The target is a putative pre-16S rRNA nuclease.

Target sequence: MRPGIRLGVDVGSVRVGLAASDPGGILATPVKTLDRDLQCEGDQGAIAEAVLERDVLEVVVGLPRSLSGREGPAAVGVRNYATSLAARISPTPVRLIDERLTTIDAHRNLRDSGVSGRARRAVVDQAAAVLILQAALDAEKSSGLPPGELVAGRKPRRPRSLRTKAGGCER

Starting minibinder sequence: MRSFSLREALRYLRRHYPDFAEYFEFVMEVRDPRIKRLLVRKFERAYRAARGSMSPEARRALEELIRELRR

All structures and binding outcomes here came from a model, and none was measured.

The first mutant was Y23V, and computed binding went up by a wide margin. On the binder's second helix, Tyr23 had lain across the target's Leu27, Ala28 and Thr29, where a loop runs into a strand. Valine kept Leu27 and Thr29, while binder Asp19 gained a contact with Thr29. The smaller side chain probably let the helix settle more comfortably against the strand. This mutant became the incumbent, the design on which further replacements were made.

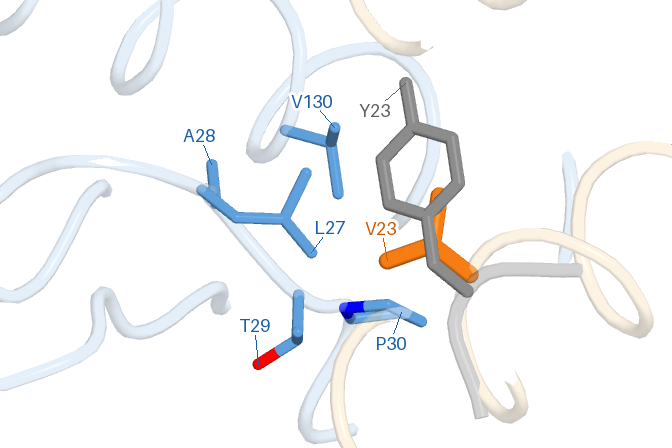
Y23V beside target Leu27, Ala28 and Thr29, with the old side chain in gray, the new one in orange and target residues in blue. Throughout, dashed lines are the polar contacts of just the one model drawn; some don't hold up in repeat predictions, and the text doesn't count them.

D19Q/L38Q/K42N was computed to be favorable and was carried forward. Gln19 rested against the target's Asp22 and Leu27 instead of Thr29. On the third helix, position 38 exchanged a nonpolar contact with target Leu131 for a hydrogen bond to Thr103. Asn42 stayed against target Gln134 but gave up the lysine's salt bridge to Asp138, and binder Ile35 picked up target Ala106 and Leu110. The gain could not be assigned to one replacement, though that salt bridge was evidently dispensable here.

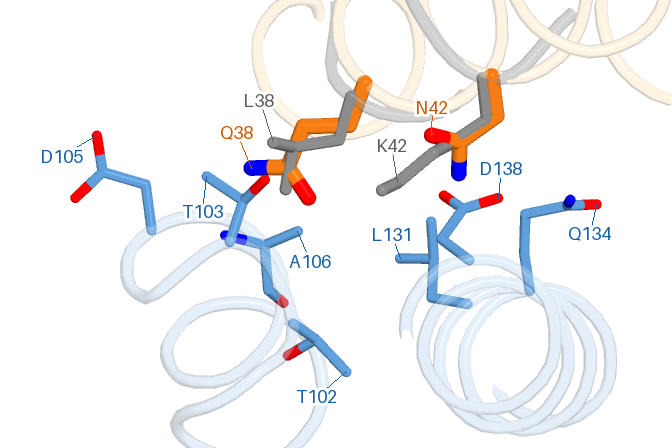
L38Q and K42N with target Thr103, Leu131, Gln134 and Asp138.

With R45K/A46L/A49I, the modelled interface deteriorated severely, and the incumbent stayed. Along the third helix, Arg45 had paired with target Asp138, Ala46 had sat against target Ile26 and Leu27, and Ala49 had grazed target Ile26 and Lys141. The mutant could not be placed reliably, so there were no new contacts to read. Crowding by leucine in the space of Ala46 was one plausible cause.

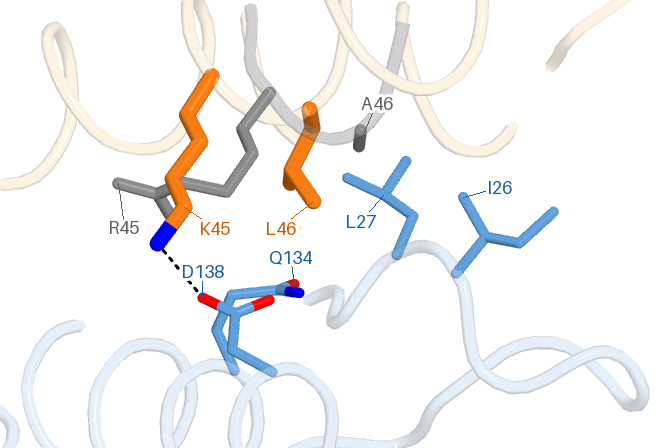
A46L and R45K near target Ile26, Leu27, Gln134 and Asp138.

F26L/R31E was predicted to be advantageous and became the new incumbent. Binder Phe26, on the second helix, had covered target Pro30, Val123, Gln126 and Ala127. Leucine kept Pro30 and Ala127 and reached Val130, while binder Glu29 took up Val123. In the following loop, Arg31 had put a positive charge next to the target's Arg120, and glutamate made a salt bridge there instead. Better nonpolar fit, charge complementarity or both may have outweighed the packing lost by binder Ile35 (against target Ala106 and Leu110) and Gln38 (against target Thr103).

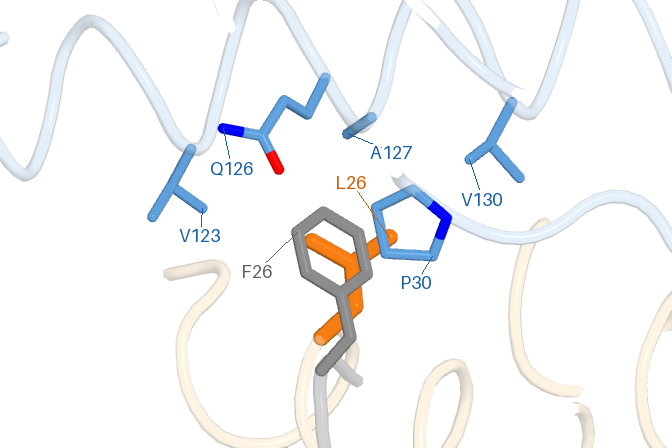
F26L among target Pro30, Val123, Gln126, Ala127 and Val130.

Next came F20V/D32F/R45N, for which computed binding went down steeply, and it was discarded. In the incumbent, Phe20 on the second helix leaned on target Leu27, Asp32 in the loop met target His107, and Arg45 bridged to target Asp138. No trustworthy bound arrangement emerged for the mutant. Shrinking a nonpolar contact, adding a bulky ring to the loop and removing a charge pair were all possible causes.

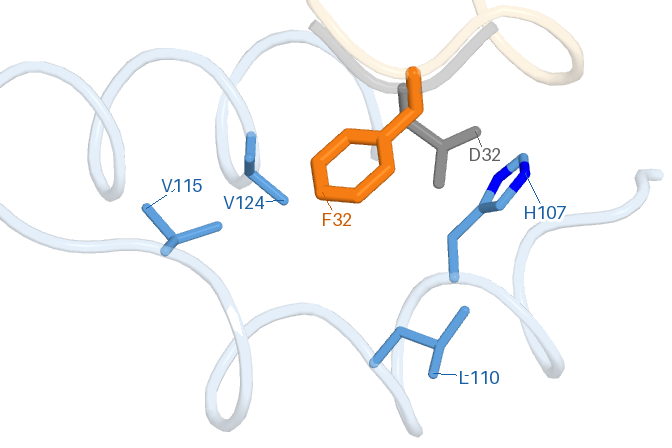
D32F laid onto the earlier design's pose, with target His107, Leu110, Val115 and Val124.

R34M/N42M/A50T, all on the third helix, was predicted to be harmless but no help, and was not kept. Met42 added target Leu27 and Val130 to the existing Gln134 contact, and Thr50 sat more fully on target Ile26 than alanine had. Position 34 stayed at the fringe. Meanwhile binder Leu39 lost Val130, so the methionine may have merely taken over surface that its neighbor already covered.

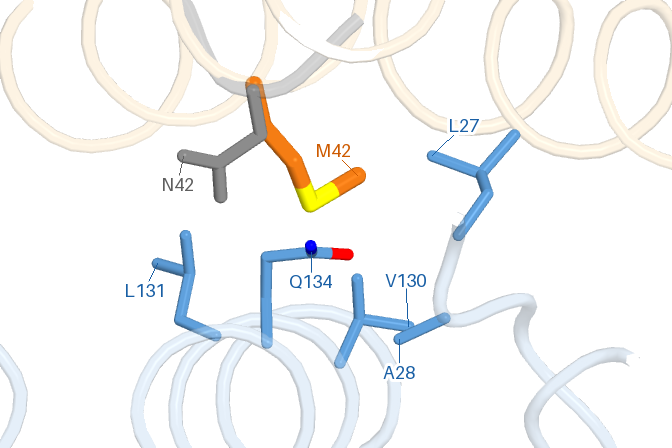
N42M with target Leu27, Val130, Leu131 and Gln134.

For E31D/A49T/A50L, the modelled interface improved, and all three replacements were carried forward. The alanines on the third helix had only brushed the target, whereas Thr49 and Leu50 both rested on its Ile26. The shorter Asp31 lost the salt bridge and scarcely reached target Arg120. Covering the hydrophobic Ile26 seemed the likelier source of the gain, although no mutant isolated it.

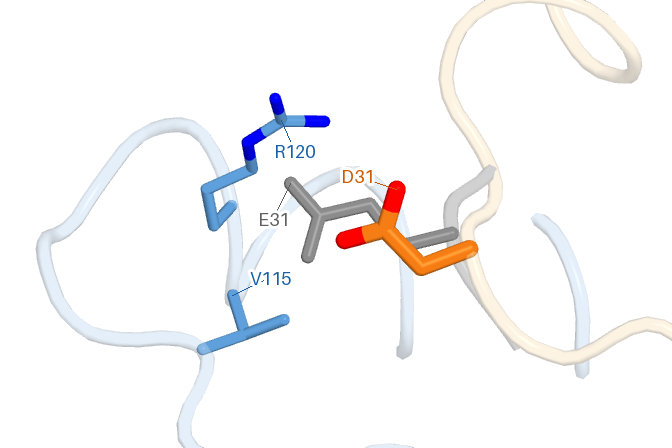
E31D near target Val115 and Arg120.

L69A left computed binding essentially unchanged. This position, on the binder's fourth helix, had no lasting contact with the target as either leucine or alanine, which fit the lack of effect. The incumbent kept its leucine.

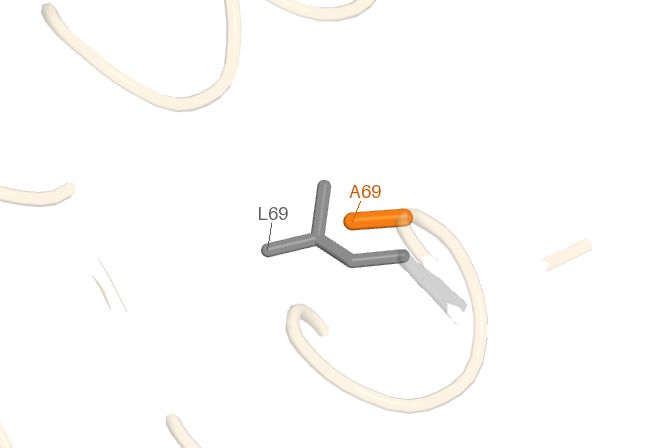
L69A, with no target residue close enough to be drawn.

With L39S/R45I, the modelled interface deteriorated greatly, and the mutant was not kept. On the third helix, serine removed the nonpolar side chain that had met target Val130 and Leu131, and isoleucine could not pair with target Asp138 as Arg45 had. No reliable placement emerged to help separate those effects.

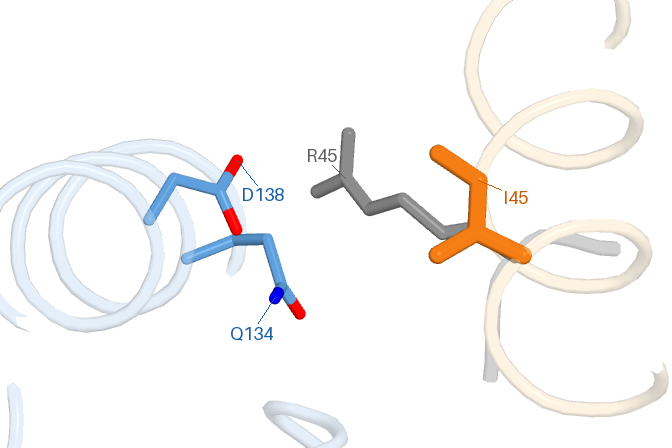
R45I laid onto the earlier design's pose, with target Gln134 and Asp138.

R34G was predicted to be tolerated, without any gain, and was not adopted. Arg34 had no persistent partner on the target, and glycine only skimmed target His107. Glycine often destabilizes helices, but no such cost was apparent this near the start of the third helix.

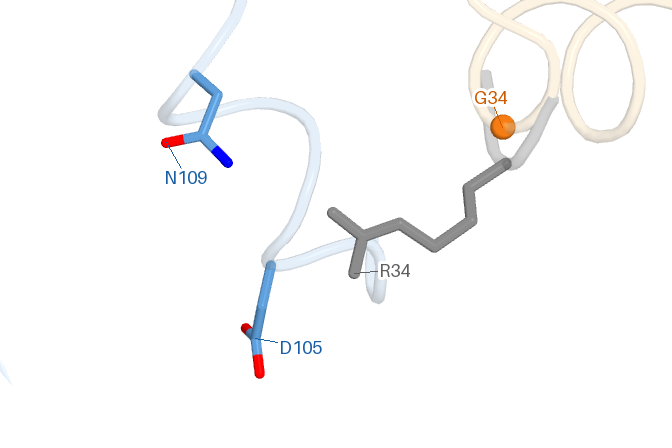
R34G with target Asp105 and Asn109.

R34M/F43D/T49V was computed to be unfavorable, so the incumbent stood. The contacts did little to explain this: Met34 grazed target His107, Val49 held target Ile26 as threonine had, and position 43 remained marginal to target Leu27. One inference was that Phe43 supported the binder's own helix packing, a job poorly suited to a charged aspartate.

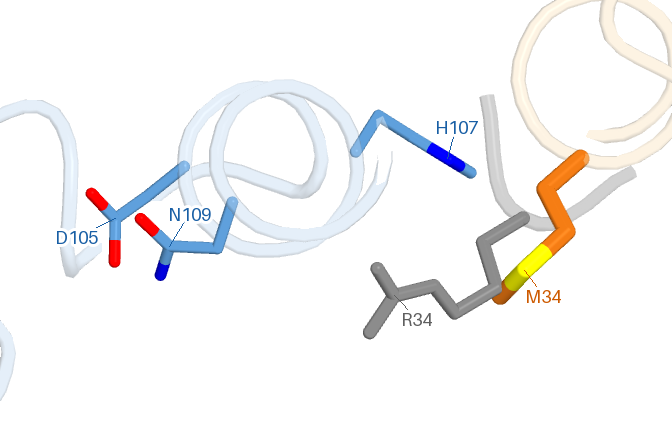
R34M with target Asp105, His107 and Asn109.

With E29Q/D31R, the modelled interface neither improved nor deteriorated, and the pair was set aside. Gln29 retained the glutamate's contact with target Val123. Arg31 again lay against target Arg120, like charge beside like charge, with no net penalty. This suggested that charge at position 31 mattered less than the earlier salt bridge had implied.

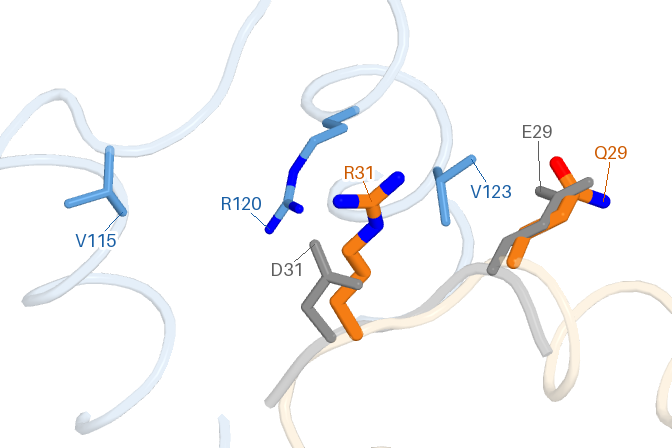
E29Q and D31R beside target Val115, Arg120 and Val123.

L39F/F43E was predicted to be highly damaging and was dropped. Leu39, on the third helix, had nestled against Val130 and Leu131 of a target helix, while Phe43 lay just within reach of target Leu27. The model found no dependable placement for the mutant. The ring may have been too large for the Leu39 site, and a negative charge at 43 may again have disturbed the binder's fold.

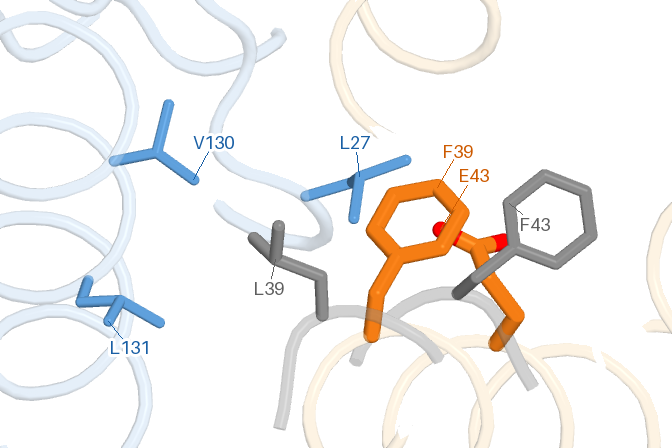
L39F and F43E laid onto the earlier design's pose, with target Leu27, Val130 and Leu131.

E22L/R45S was computed to be neutral and did not displace the incumbent. On the second helix, Glu22 had hydrogen-bonded to target Thr29 and touched Pro30, and leucine lay against both without the hydrogen bond. Ser45 lost the bridge to target Asp138 and found no steady substitute. Unless Leu22 compensated for it, that bridge contributed little, which shifted suspicion in the earlier Arg45 mutants toward the accompanying replacements.

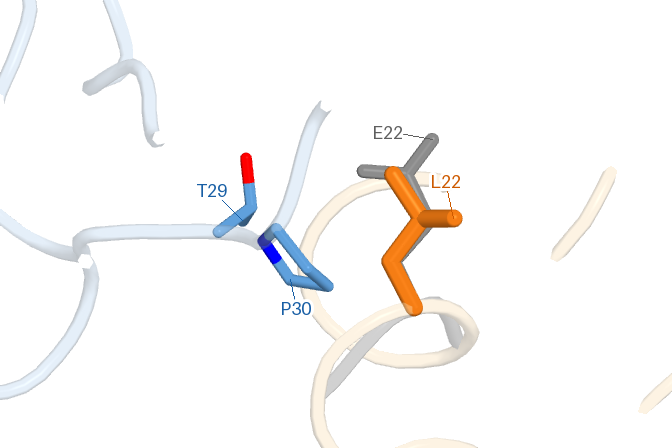
E22L with target Thr29 and Pro30.

Under F20W/F43S, computed binding went down sharply, and the incumbent remained. Trp20 still met target Leu27, and Ser43 was as peripheral to it as phenylalanine had been. Although binder Ala46 gained target Ile26, Gln19 lost target Leu27, Leu26 lost target Val130, and Leu39 lost target Leu131. The larger ring, weaker support from position 43, or both may have loosened the fit of the two helices.

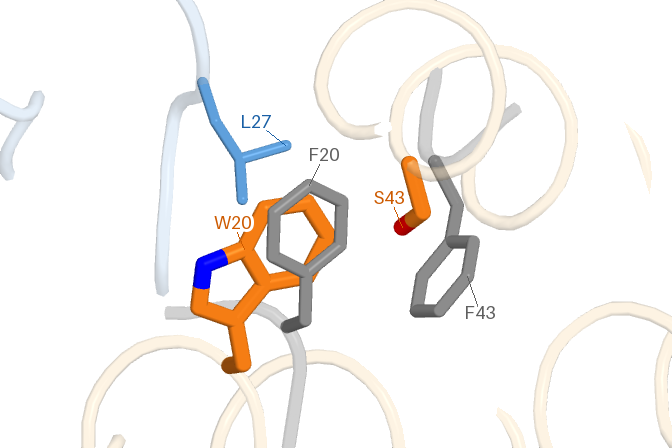
F20W and F43S around target Leu27.

F20W/R34H/L39W was predicted to be very harmful and was rejected. The binder shifted on the target, with Trp20 moving from target Leu27 to Thr29 and Trp39 spreading over target Ala127, Val130 and Leu131. His34 made no lasting contact. Binder Leu26 gained target Val123, and binder Val30 and Ile35 reached target Leu110, but Gln19 and Val23 both came off Leu27, and Val23 also left Thr29. The bulky tryptophans probably pushed the second helix away from its seat.

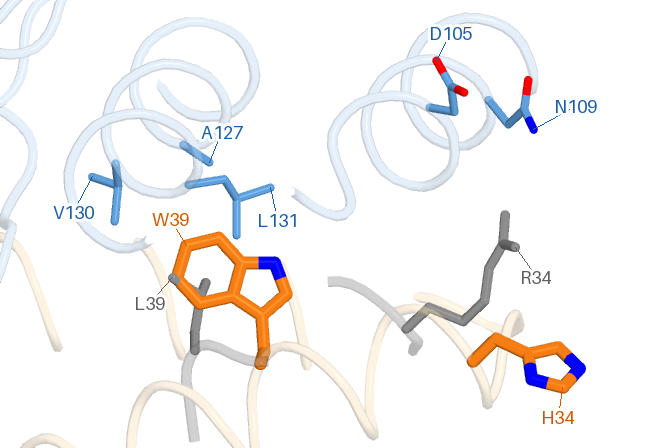
L39W and R34H with target Asp105, Asn109, Ala127, Val130 and Leu131.

The best design overall carried D19Q/Y23V/F26L/R31D/L38Q/K42N/A49T/A50L, and its computed binding was far above that of the start.

Final sequence: MRSFSLREALRYLRRHYPQFAEVFELVMEVDDPRIKRQLVRNFERAYRTLRGSMSPEARRALEELIRELRR

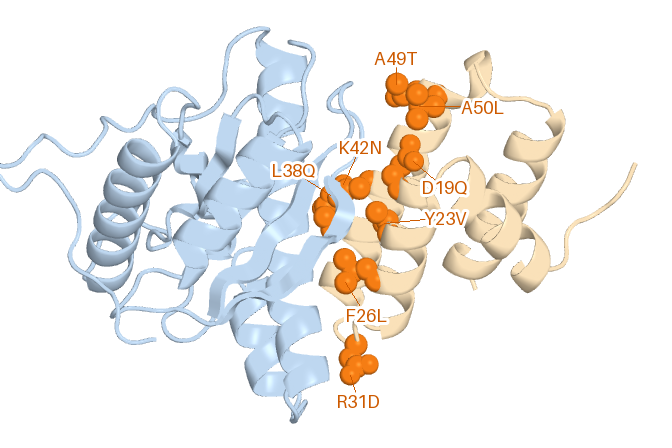
The whole final complex, with the target in pale blue, the binder in pale orange and side chains that differ from the start as orange spheres.

The predictions favored two binder helices covering the target's Ile26 to Pro30 stretch and the helical face bearing Ala127, Val130 and Leu131. The clearest preference was for compact valine over tyrosine at binder position 23. Gln19, Phe20 and a small Ala46 joined it around target Leu27, leucines at 26 and 39 fitted the target helix, and Thr49 and Leu50 covered target Ile26, although the evidence for these came from combined replacements. Salt bridges from binder positions 31, 42 and 45 appeared optional, and positions 34 and 69 tolerated much smaller side chains. The changes to avoid, again judged from combinations, were resizing Phe20 or Leu39, enlarging Ala46, and putting a polar or charged residue in place of Phe43.